# A helical minibinder against a Clostridium DUF2004 protein

Target, a DUF2004 domain-containing protein from Clostridium: MNKQYIVNFLSKNDLSDIAEIQYKKGTIALKFKYYYDDAEIEAAKTYADDEGNFKEEKDDWYEEFFLPYLSDISADNVEDIMEECAEKMEIEYEFIGCDISEDAYEFNEFAVVFYGKESDIDTDDILLELDF

Starting minibinder, 94 residues: HELTPEEKEENRERKIRRLKRVKGKGEELEEEVEELIEEFEEAIEEFIEAVESGSKEEIKKALKKVLRRGYDVFIAAKHGLIGLILQAERVLRN

The two are predicted to dock like this:
């Protein structure tokens, strides 16, 4: 696996603050940030307004609608980037995102582990064991 | 540093591949919206049955279901398309 190629690929795809983290031998584990642009934030606001008004939920506009929608935007984009990178490199990946909050939603942070297709890495273990 | 002709072609091919993926997601959205429209139509049939032979409470319950299913169609179509536009914009920007 070529770490420099992977880091360059992620950087070319608008992912920021890419840094290596430690995981298991034979893997490449990285952390990075996805910054939201104004259009994505406005789309999340529009979604939260639409859903909050219709469902009559007394609820937290941020927690029930805005933040989940915003998180999904970044997760969808990150997944597309990881899938393309892994396909090109002929490797596997798993990633996890952090939670964002109403006080801090400028970006989301992610961690990804790349590993070989013949590796017997348990993906559930990856999600539990990454600490970033 | 100026991109080589090979790097420029690789970037173009990557963007095209990504846009084809967005197109595939649009086809999936169309299928989702069609399924939601079918559920909306079923709710309308239930409402008609309630109006024909149901109690006042059954009519009220069926109407609420129609409104919910109709709104589900609206939300999926509107926000599904917004999401696809955002994805396409990022592909072209990068």
């Amino acid at each position: 696996m070529n770490k420099q190629y992977i880091v360059n690929f992620l950087s070319k795809n608008d992912l920021s603050d890419i840094a290596e983290i430690q995981y298991k031998k034979g893997t490449i584990a990285l952390k990075f940030k996805y910054y939201y642009d104004d259009a994505e934030i406005e789309a999340a606001k529009t979604y939260a307004d639409d859903e909050g008004n219709f469902k009559e939920e007394k609820d937290d506009w941020y927690e029930e609608f805005f933040l989940p929608y915003l998180s999904d935007i970044s997760a969808d984009n990150v997944e597309d980037i990881m899938e393309e990178c892994a396909e090109k490199m002929e490797i596997e990946y798993e990633f996890i995102g952090c939670d964002i909050s109403e006080d801090a939603y400028e970006f989301n942070e992610f961690a990804v582990v790349f590993y070989g297709k013949e590796s017997d890495i348990d993906t559930d273990d990856i999600l539990l064991e990454l600490d970033f | 540093h100026e991109l080589t002709p090979e790097e420029k072609e690789e970037n173009r091919e990557r963007k095209i591949r990504r846009l084809k993926r967005v197109k595939g997601k649009g086809e999936e959205l169309e299928e989702e919206v069609e399924e939601l429209i079918e559920e909306f139509e079923e709710a309308i049939e239930e409402f008609i049955e309630a109006v024909e032979s149901g109690s006042k409470e059954e009519i009220k319950k069926a109407l609420k279901k129609v409104l919910r299913r109709g709104y589900d169609v609206f939300i999926a179509a509107k926000h599904g398309l917004i999401g696809l536009i955002l994805q396409a914009e990022r592909v072209l920007r990068n």

The site was mostly helical and strongly acidic. Helix 1 of the binder presented basic side chains to target Asp80 and Glu84. Helix 2 ran from target Phe54, past Asp50 and Tyr47, to a carboxylate cluster formed by target Asp14, Asp37 and Glu40.

All structures and binding effects described here were computed, not measured. Each variant was built on the best design so far, called the baseline, and compared with it. Mutations always refer to the binder.

## Along helix 2

The His79Tyr variant was predicted to engage the target more strongly than the starting design did. The histidine had rested against target Thr46 and Tyr47 and hydrogen-bonded to Asp50. Tyrosine kept those interactions, added a hydrogen bond to the backbone of target Thr46, and reached Tyr69 through both packing and a backbone hydrogen bond. The longer aromatic side chain probably filled this patch better, and the variant became the baseline.

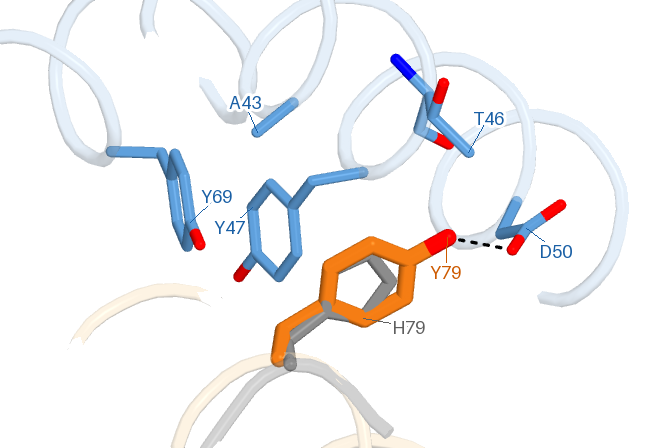
His79Tyr beside target Thr46, Tyr47, Asp50 and Tyr69, with the old side chain gray, the new one orange and target residues blue. Throughout, dashed lines are the polar contacts of just the one model drawn; the text counts only contacts that most of the models share.

Arg93His sent predicted binding down relative to the baseline. Near the end of helix 2, the arginine had formed salt bridges with target Asp14 and Asp37, whereas histidine found no lasting partner. Shorter and mostly uncharged, it was presumably a poor match for these two loop carboxylates. Arg93 stayed.

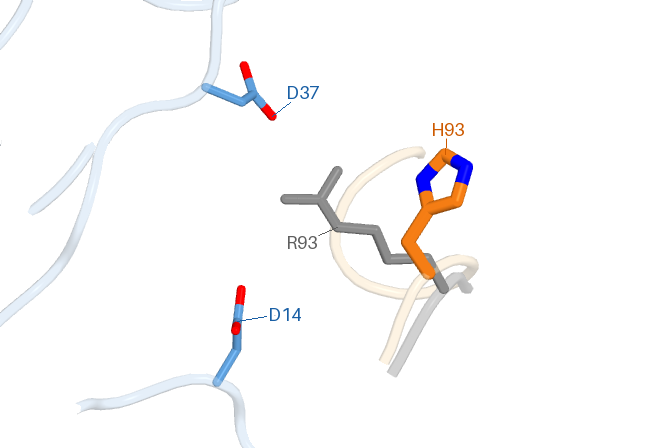
Arg93His with target Asp14 and Asp37.

With Tyr71His in place, the modelled binder appeared to outbind the baseline by a wide margin. Both rings lay against target Phe54, but tyrosine had hydrogen-bonded to the backbone of target Asp50, while histidine bonded to Glu51. Farther along, binder Gln87 gained a hydrogen bond to the backbone of target Asp76. The smaller ring may have let the helix settle more favorably. His71 was carried forward.

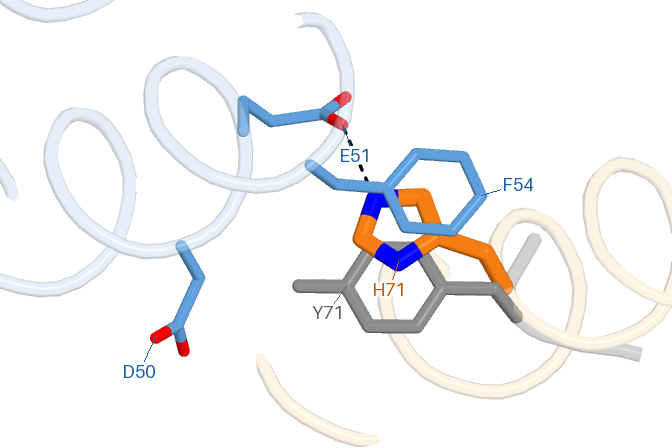
Tyr71His with target Asp50, Glu51 and Phe54.

## Helix 1 arginines and the middle of helix 2

Taken together, Arg14Thr, Phe74Trp and Val91Ile seemed neutral for predicted binding. Threonine kept the arginine's contact with target Phe9, gave up Glu84, and removed a positive charge from beside target Lys12. Tryptophan leaned on target Asp50, which phenylalanine had only grazed, and isoleucine lost valine's faint contact with target Asp80. The effects may have been small or may have cancelled, and none of the mutations was kept.

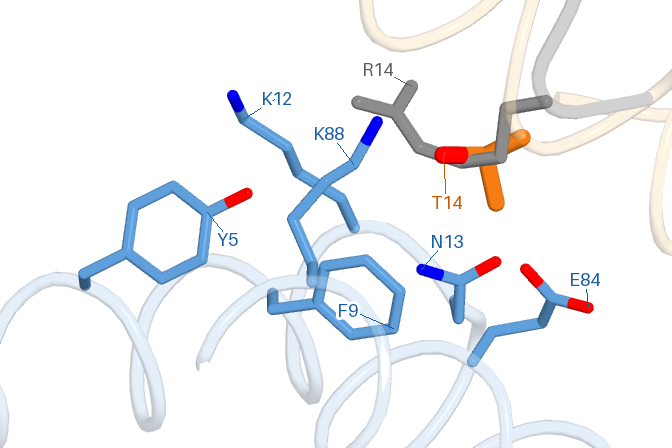
Arg14Thr with target Phe9, Lys12, Glu84 and Lys88.

Per the model, Arg21Lys probably lowered affinity for the target. From helix 1, the arginine had made salt bridges with target Asp80, Glu84 and Glu87; lysine paired with Asp80 and Glu83 instead. Since the charge was conserved, the likely difference was the broad guanidinium group, which can span carboxylates that a single amino group cannot. The baseline kept Arg21.

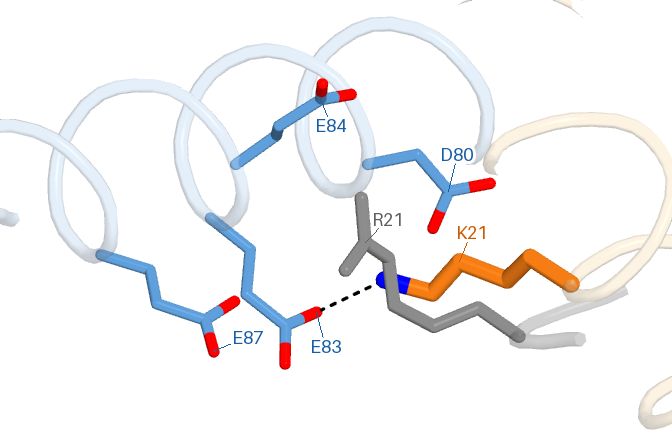
Arg21Lys with target Asp80, Glu83, Glu84 and Glu87.

Given Tyr79Gln, Val91Tyr and Asn94Tyr, the model expected greatly diminished binding. In the baseline, Tyr79 sat among target Thr46, Tyr47, Asp50 and Tyr69, Val91 brushed target Asp80, and the terminal Asn94 hydrogen-bonded to target Asp14. The variant could not be placed reliably on the target, so its contacts were unknown. Losing the ring at 79 or adding bulk at 91 or 94 could each have contributed, and the set was dropped.

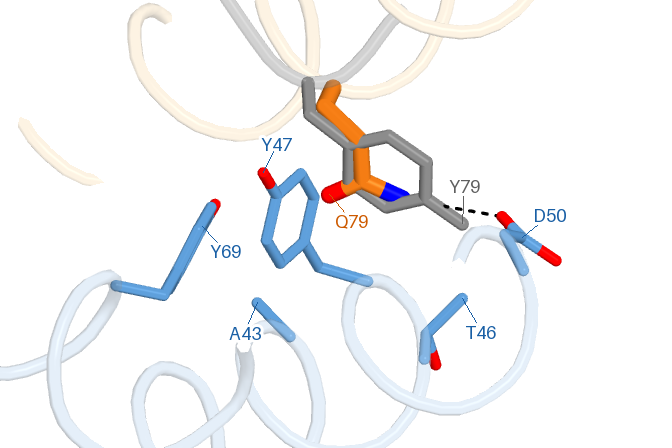
Tyr79Gln with target Thr46, Tyr47, Asp50 and Tyr69.

The variant carrying Phe74Asp, Tyr79Ala and Gln87Thr was predicted to engage the target far less strongly than the baseline did. Alanine retained only the backbone hydrogen bond with target Tyr69. Asp74 made no stable contact and put a negative charge where phenylalanine had skimmed target Asp50. Thr87 hydrogen-bonded to target Asn77 in place of the Asp76 backbone. Lost tyrosine packing was a plausible cause, though it was not isolated, and the baseline stood.

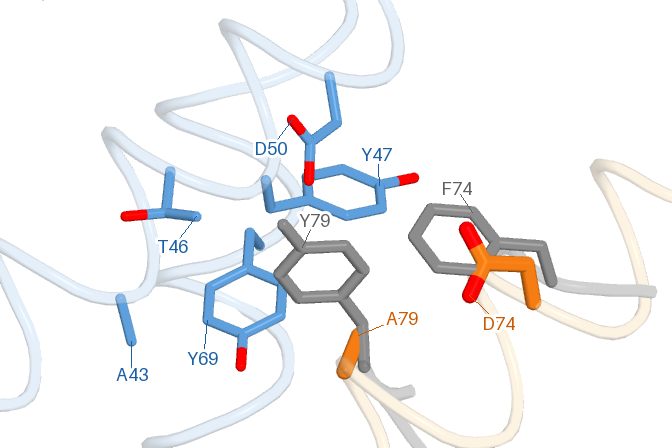
Tyr79Ala and Phe74Asp with target Thr46, Tyr47, Asp50 and Tyr69.

Arg14Thr on its own left predicted binding flat. The arginine had lain against target Phe9 and Glu84, close to the like charge of Lys12. Threonine nestled against target Glu84 and Lys88 and hydrogen-bonded to the latter, while binder Glu10 and Asn11 gained hydrogen bonds to target Tyr5 and Lys12, respectively. Binder Gln87 lost its bond to target Asp76. It looked like an even trade and was not adopted here.

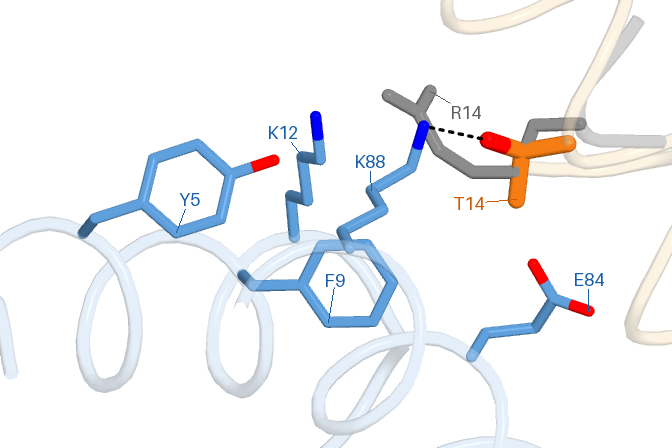
Arg14Thr with target Tyr5, Phe9, Lys12, Glu84 and Lys88.

With Arg14Thr, Val22Leu and Gln87Arg in place, the binder appeared to match the baseline in computed binding. Thr14 again hydrogen-bonded to target Lys88, and position 22 had no persistent target contact as either valine or leucine. Arg87 exchanged glutamine's hydrogen bond for glancing contacts with target Asp76, Asn77 and Asp80, forming no salt bridge despite the acidic surroundings. The baseline was unchanged.

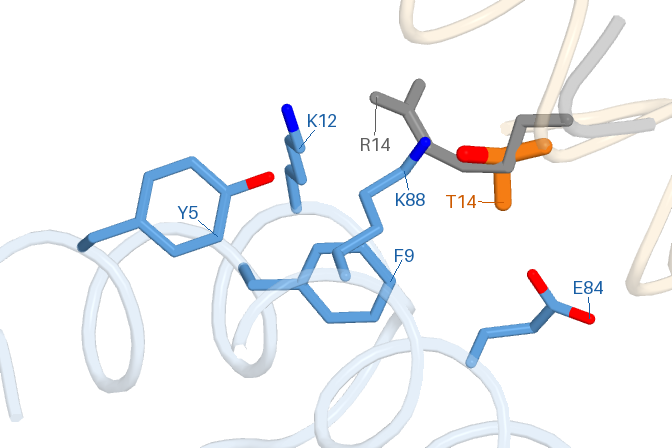
Arg14Thr in the triple variant, with target Phe9, Lys12, Glu84 and Lys88.

Arg21His seemed to hurt binding in the model. The arginine's salt bridges to target Asp80, Glu84 and Glu87 gave way to a marginal contact with Asp80. Binder Lys25 and Gln87 picked up that aspartate, apparently without making up the loss. Together with the lysine result, this suggested that position 21 needed arginine's reach and shape as well as its charge, and Arg21 remained.

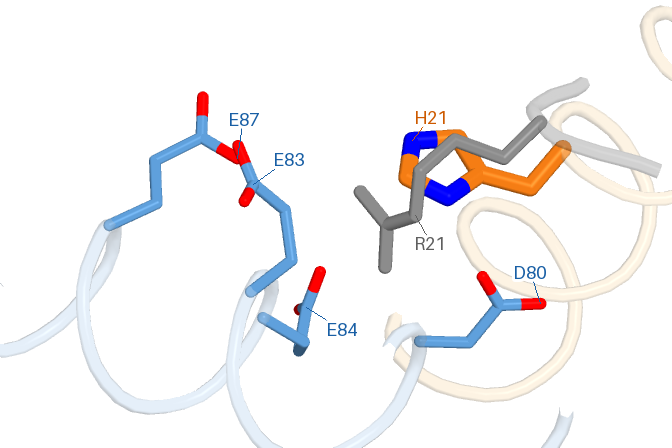
Arg21His with target Asp80, Glu83, Glu84 and Glu87.

According to the model, Glu10Gln, Tyr79Val and Leu86Asn together probably lowered affinity sharply. They removed the charge that paired with target Lys88, the ring lying on target Thr46 and Tyr47, and the nonpolar side chain against target Ala39 and Glu40, respectively. No trustworthy arrangement of the complex emerged, and the variant was set aside. Every variant that replaced Tyr79 fared much worse, although each also carried other mutations.

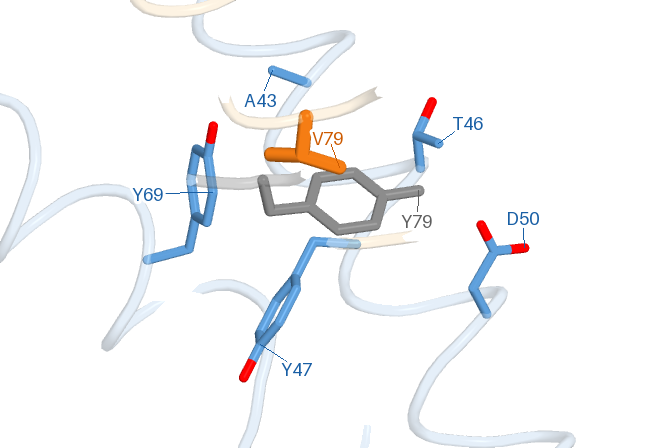
Tyr79Val with target Thr46, Tyr47, Asp50 and Tyr69.

## The flanks of helix 2 and the acidic patches

Arg68Met, Lys78Asn and Gln87Glu brought predicted binding below the baseline. Methionine kept little of the arginine's packing on target Phe54, and asparagine lost the lysine's salt bridge to target Asp50. The new glutamate still touched target Asn77 but sat near the like charge of Asp80. All three made the binder more negative against an acidic surface, a plausible shared cost, and none was retained.

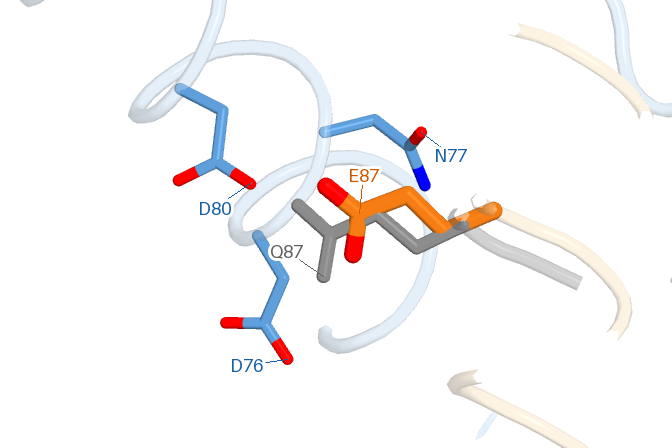
Gln87Glu with target Asp76, Asn77 and Asp80.

Given Val91Ser, the expected binding was severely diminished. Valine had only grazed target Asp80 and serine made no lasting contact, so the local contacts did not explain a loss this large. On helix 1, binder Glu10 and Arg18 lost their salt bridges to target Lys88 and Asp80. A nonpolar residue at 91 may have helped to hold the helices in position. Val91 stayed.

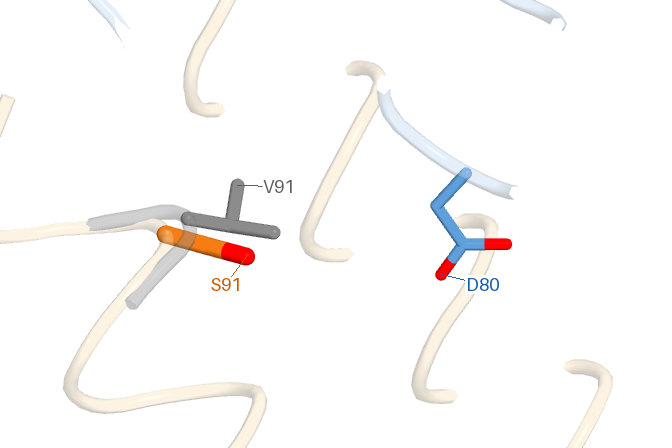
Val91Ser with target Asp80.

The variant combining Arg21Ala, Arg68Leu and Arg93Met was computed to engage the target much less strongly than the baseline did. Leucine preserved the packing on target Phe54, but Ala21 lost the salt bridges to target Asp80, Glu84 and Glu87, and Met93 those to target Asp14 and Asp37. Releasing both acidic clusters was the likely cause, in line with the single mutations at 21 and 93. The variant was discarded.

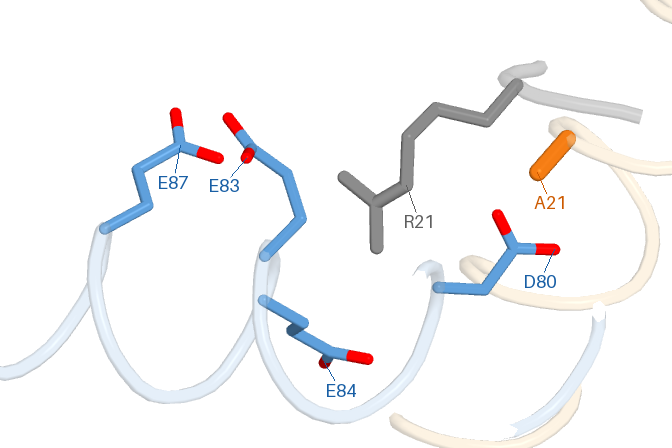
Arg21Ala with target Asp80, Glu83, Glu84 and Glu87.

Leu86Glu moved predicted binding down from the baseline. Glutamate still lay against target Ala39 and Glu40, as leucine had, but it brought its carboxylate close to that of Glu40. Repulsion, along with a poorer fit to the alanine methyl group, probably accounted for the decline. Leu86 was kept.

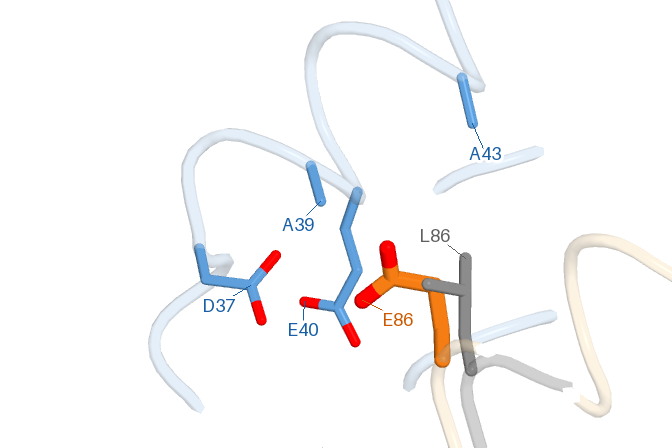
Leu86Glu with target Asp37, Ala39, Glu40 and Ala43.

## The edges near target Lys12 and Asp80

With Asn11Asp, Arg14Thr and Ile16Ala in place, the modelled binder appeared to outbind the baseline. Asn11 had scarcely reached target Lys12, whereas aspartate formed a salt bridge with it. Thr14 removed the arginine's positive charge from the same neighborhood and hydrogen-bonded to target Lys88. Position 16 had no stable target contact before or after. Since Arg14Thr alone had been neutral, the new salt bridge was an attractive explanation, but a contribution from Ala16 or from the combination could not be excluded. All three were carried forward.

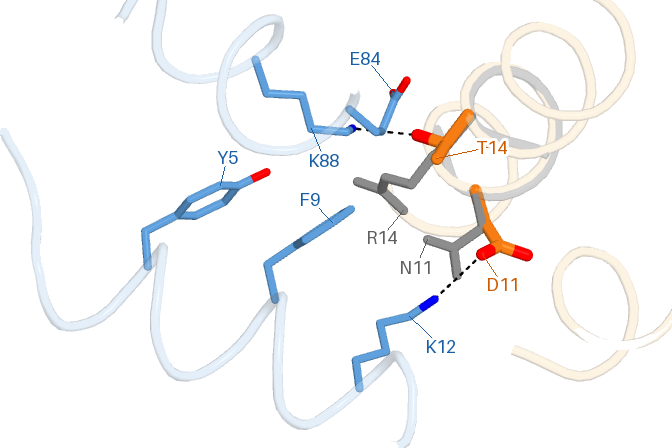
Arg14Thr and Asn11Asp with target Phe9, Lys12, Glu84 and Lys88.

Val91Ile seemed neutral for predicted binding on this new baseline. Like valine, isoleucine only brushed target Asp80. Both are nonpolar and branched at the beta carbon, so the contrast with serine fitted a structural role for this position. The baseline kept valine.

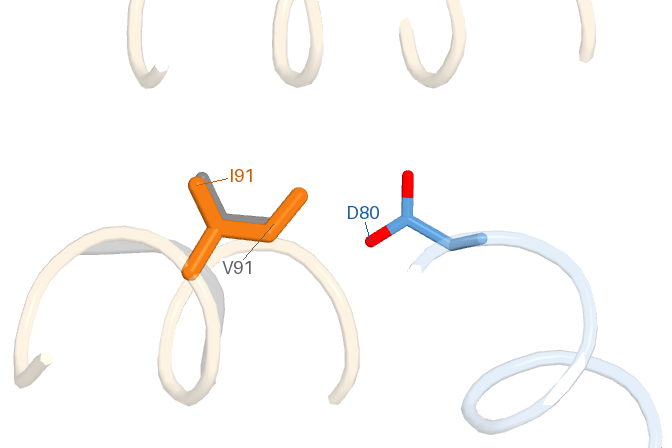
Val91Ile with target Asp80.

## The whole interface

The best design carried Asn11Asp, Arg14Thr, Ile16Ala, Tyr71His and His79Tyr. It was predicted to bind far better than the start, with a confidently modelled interface.

Its sequence: HELTPEEKEEDRETKARRLKRVKGKGEELEEEVEELIEEFEEAIEEFIEAVESGSKEEIKKALKKVLRRGHDVFIAAKYGLIGLILQAERVLRN

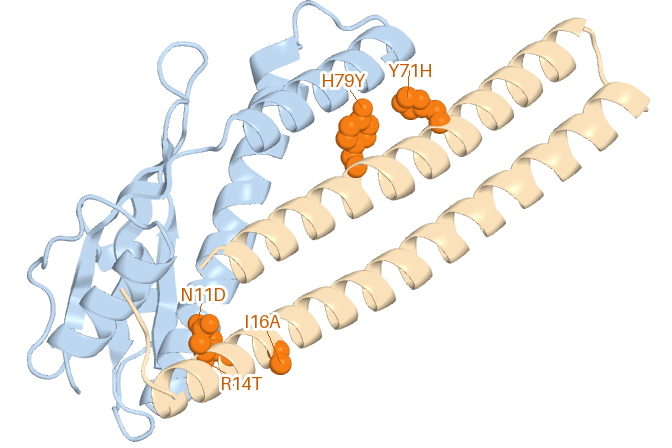
The final complex, with the target pale blue, the binder pale orange and side chains that differ from the start as orange spheres.

The predictions favored a binder that met each of the target's two acidic clusters with arginine: Arg21 against target Asp80, Glu84 and Glu87, and Arg93 against target Asp14 and Asp37. Binder Arg17, Arg18 and Arg90 joined these networks but were never varied. Along helix 2, the preferred residues were tyrosine at 79, packing and hydrogen-bonding around target Thr46, Tyr47, Asp50 and Tyr69, and histidine at 71, beside target Glu51 and Phe54. Nonpolar side chains suited 86 and 91, with leucine at the first and valine or isoleucine at the second. Near target Lys12 and Lys88 the charge preference appeared to reverse, and aspartate at 11 with threonine at 14 was favored, at least alongside alanine at 16.

The predictions argued against replacing Arg21, even with lysine, and against giving up Arg93, placing an acid at 86 or putting serine at 91. Less directly, the combined variants warned against losing the ring at 79 or making helix 2 more negative where it faced the target's carboxylates.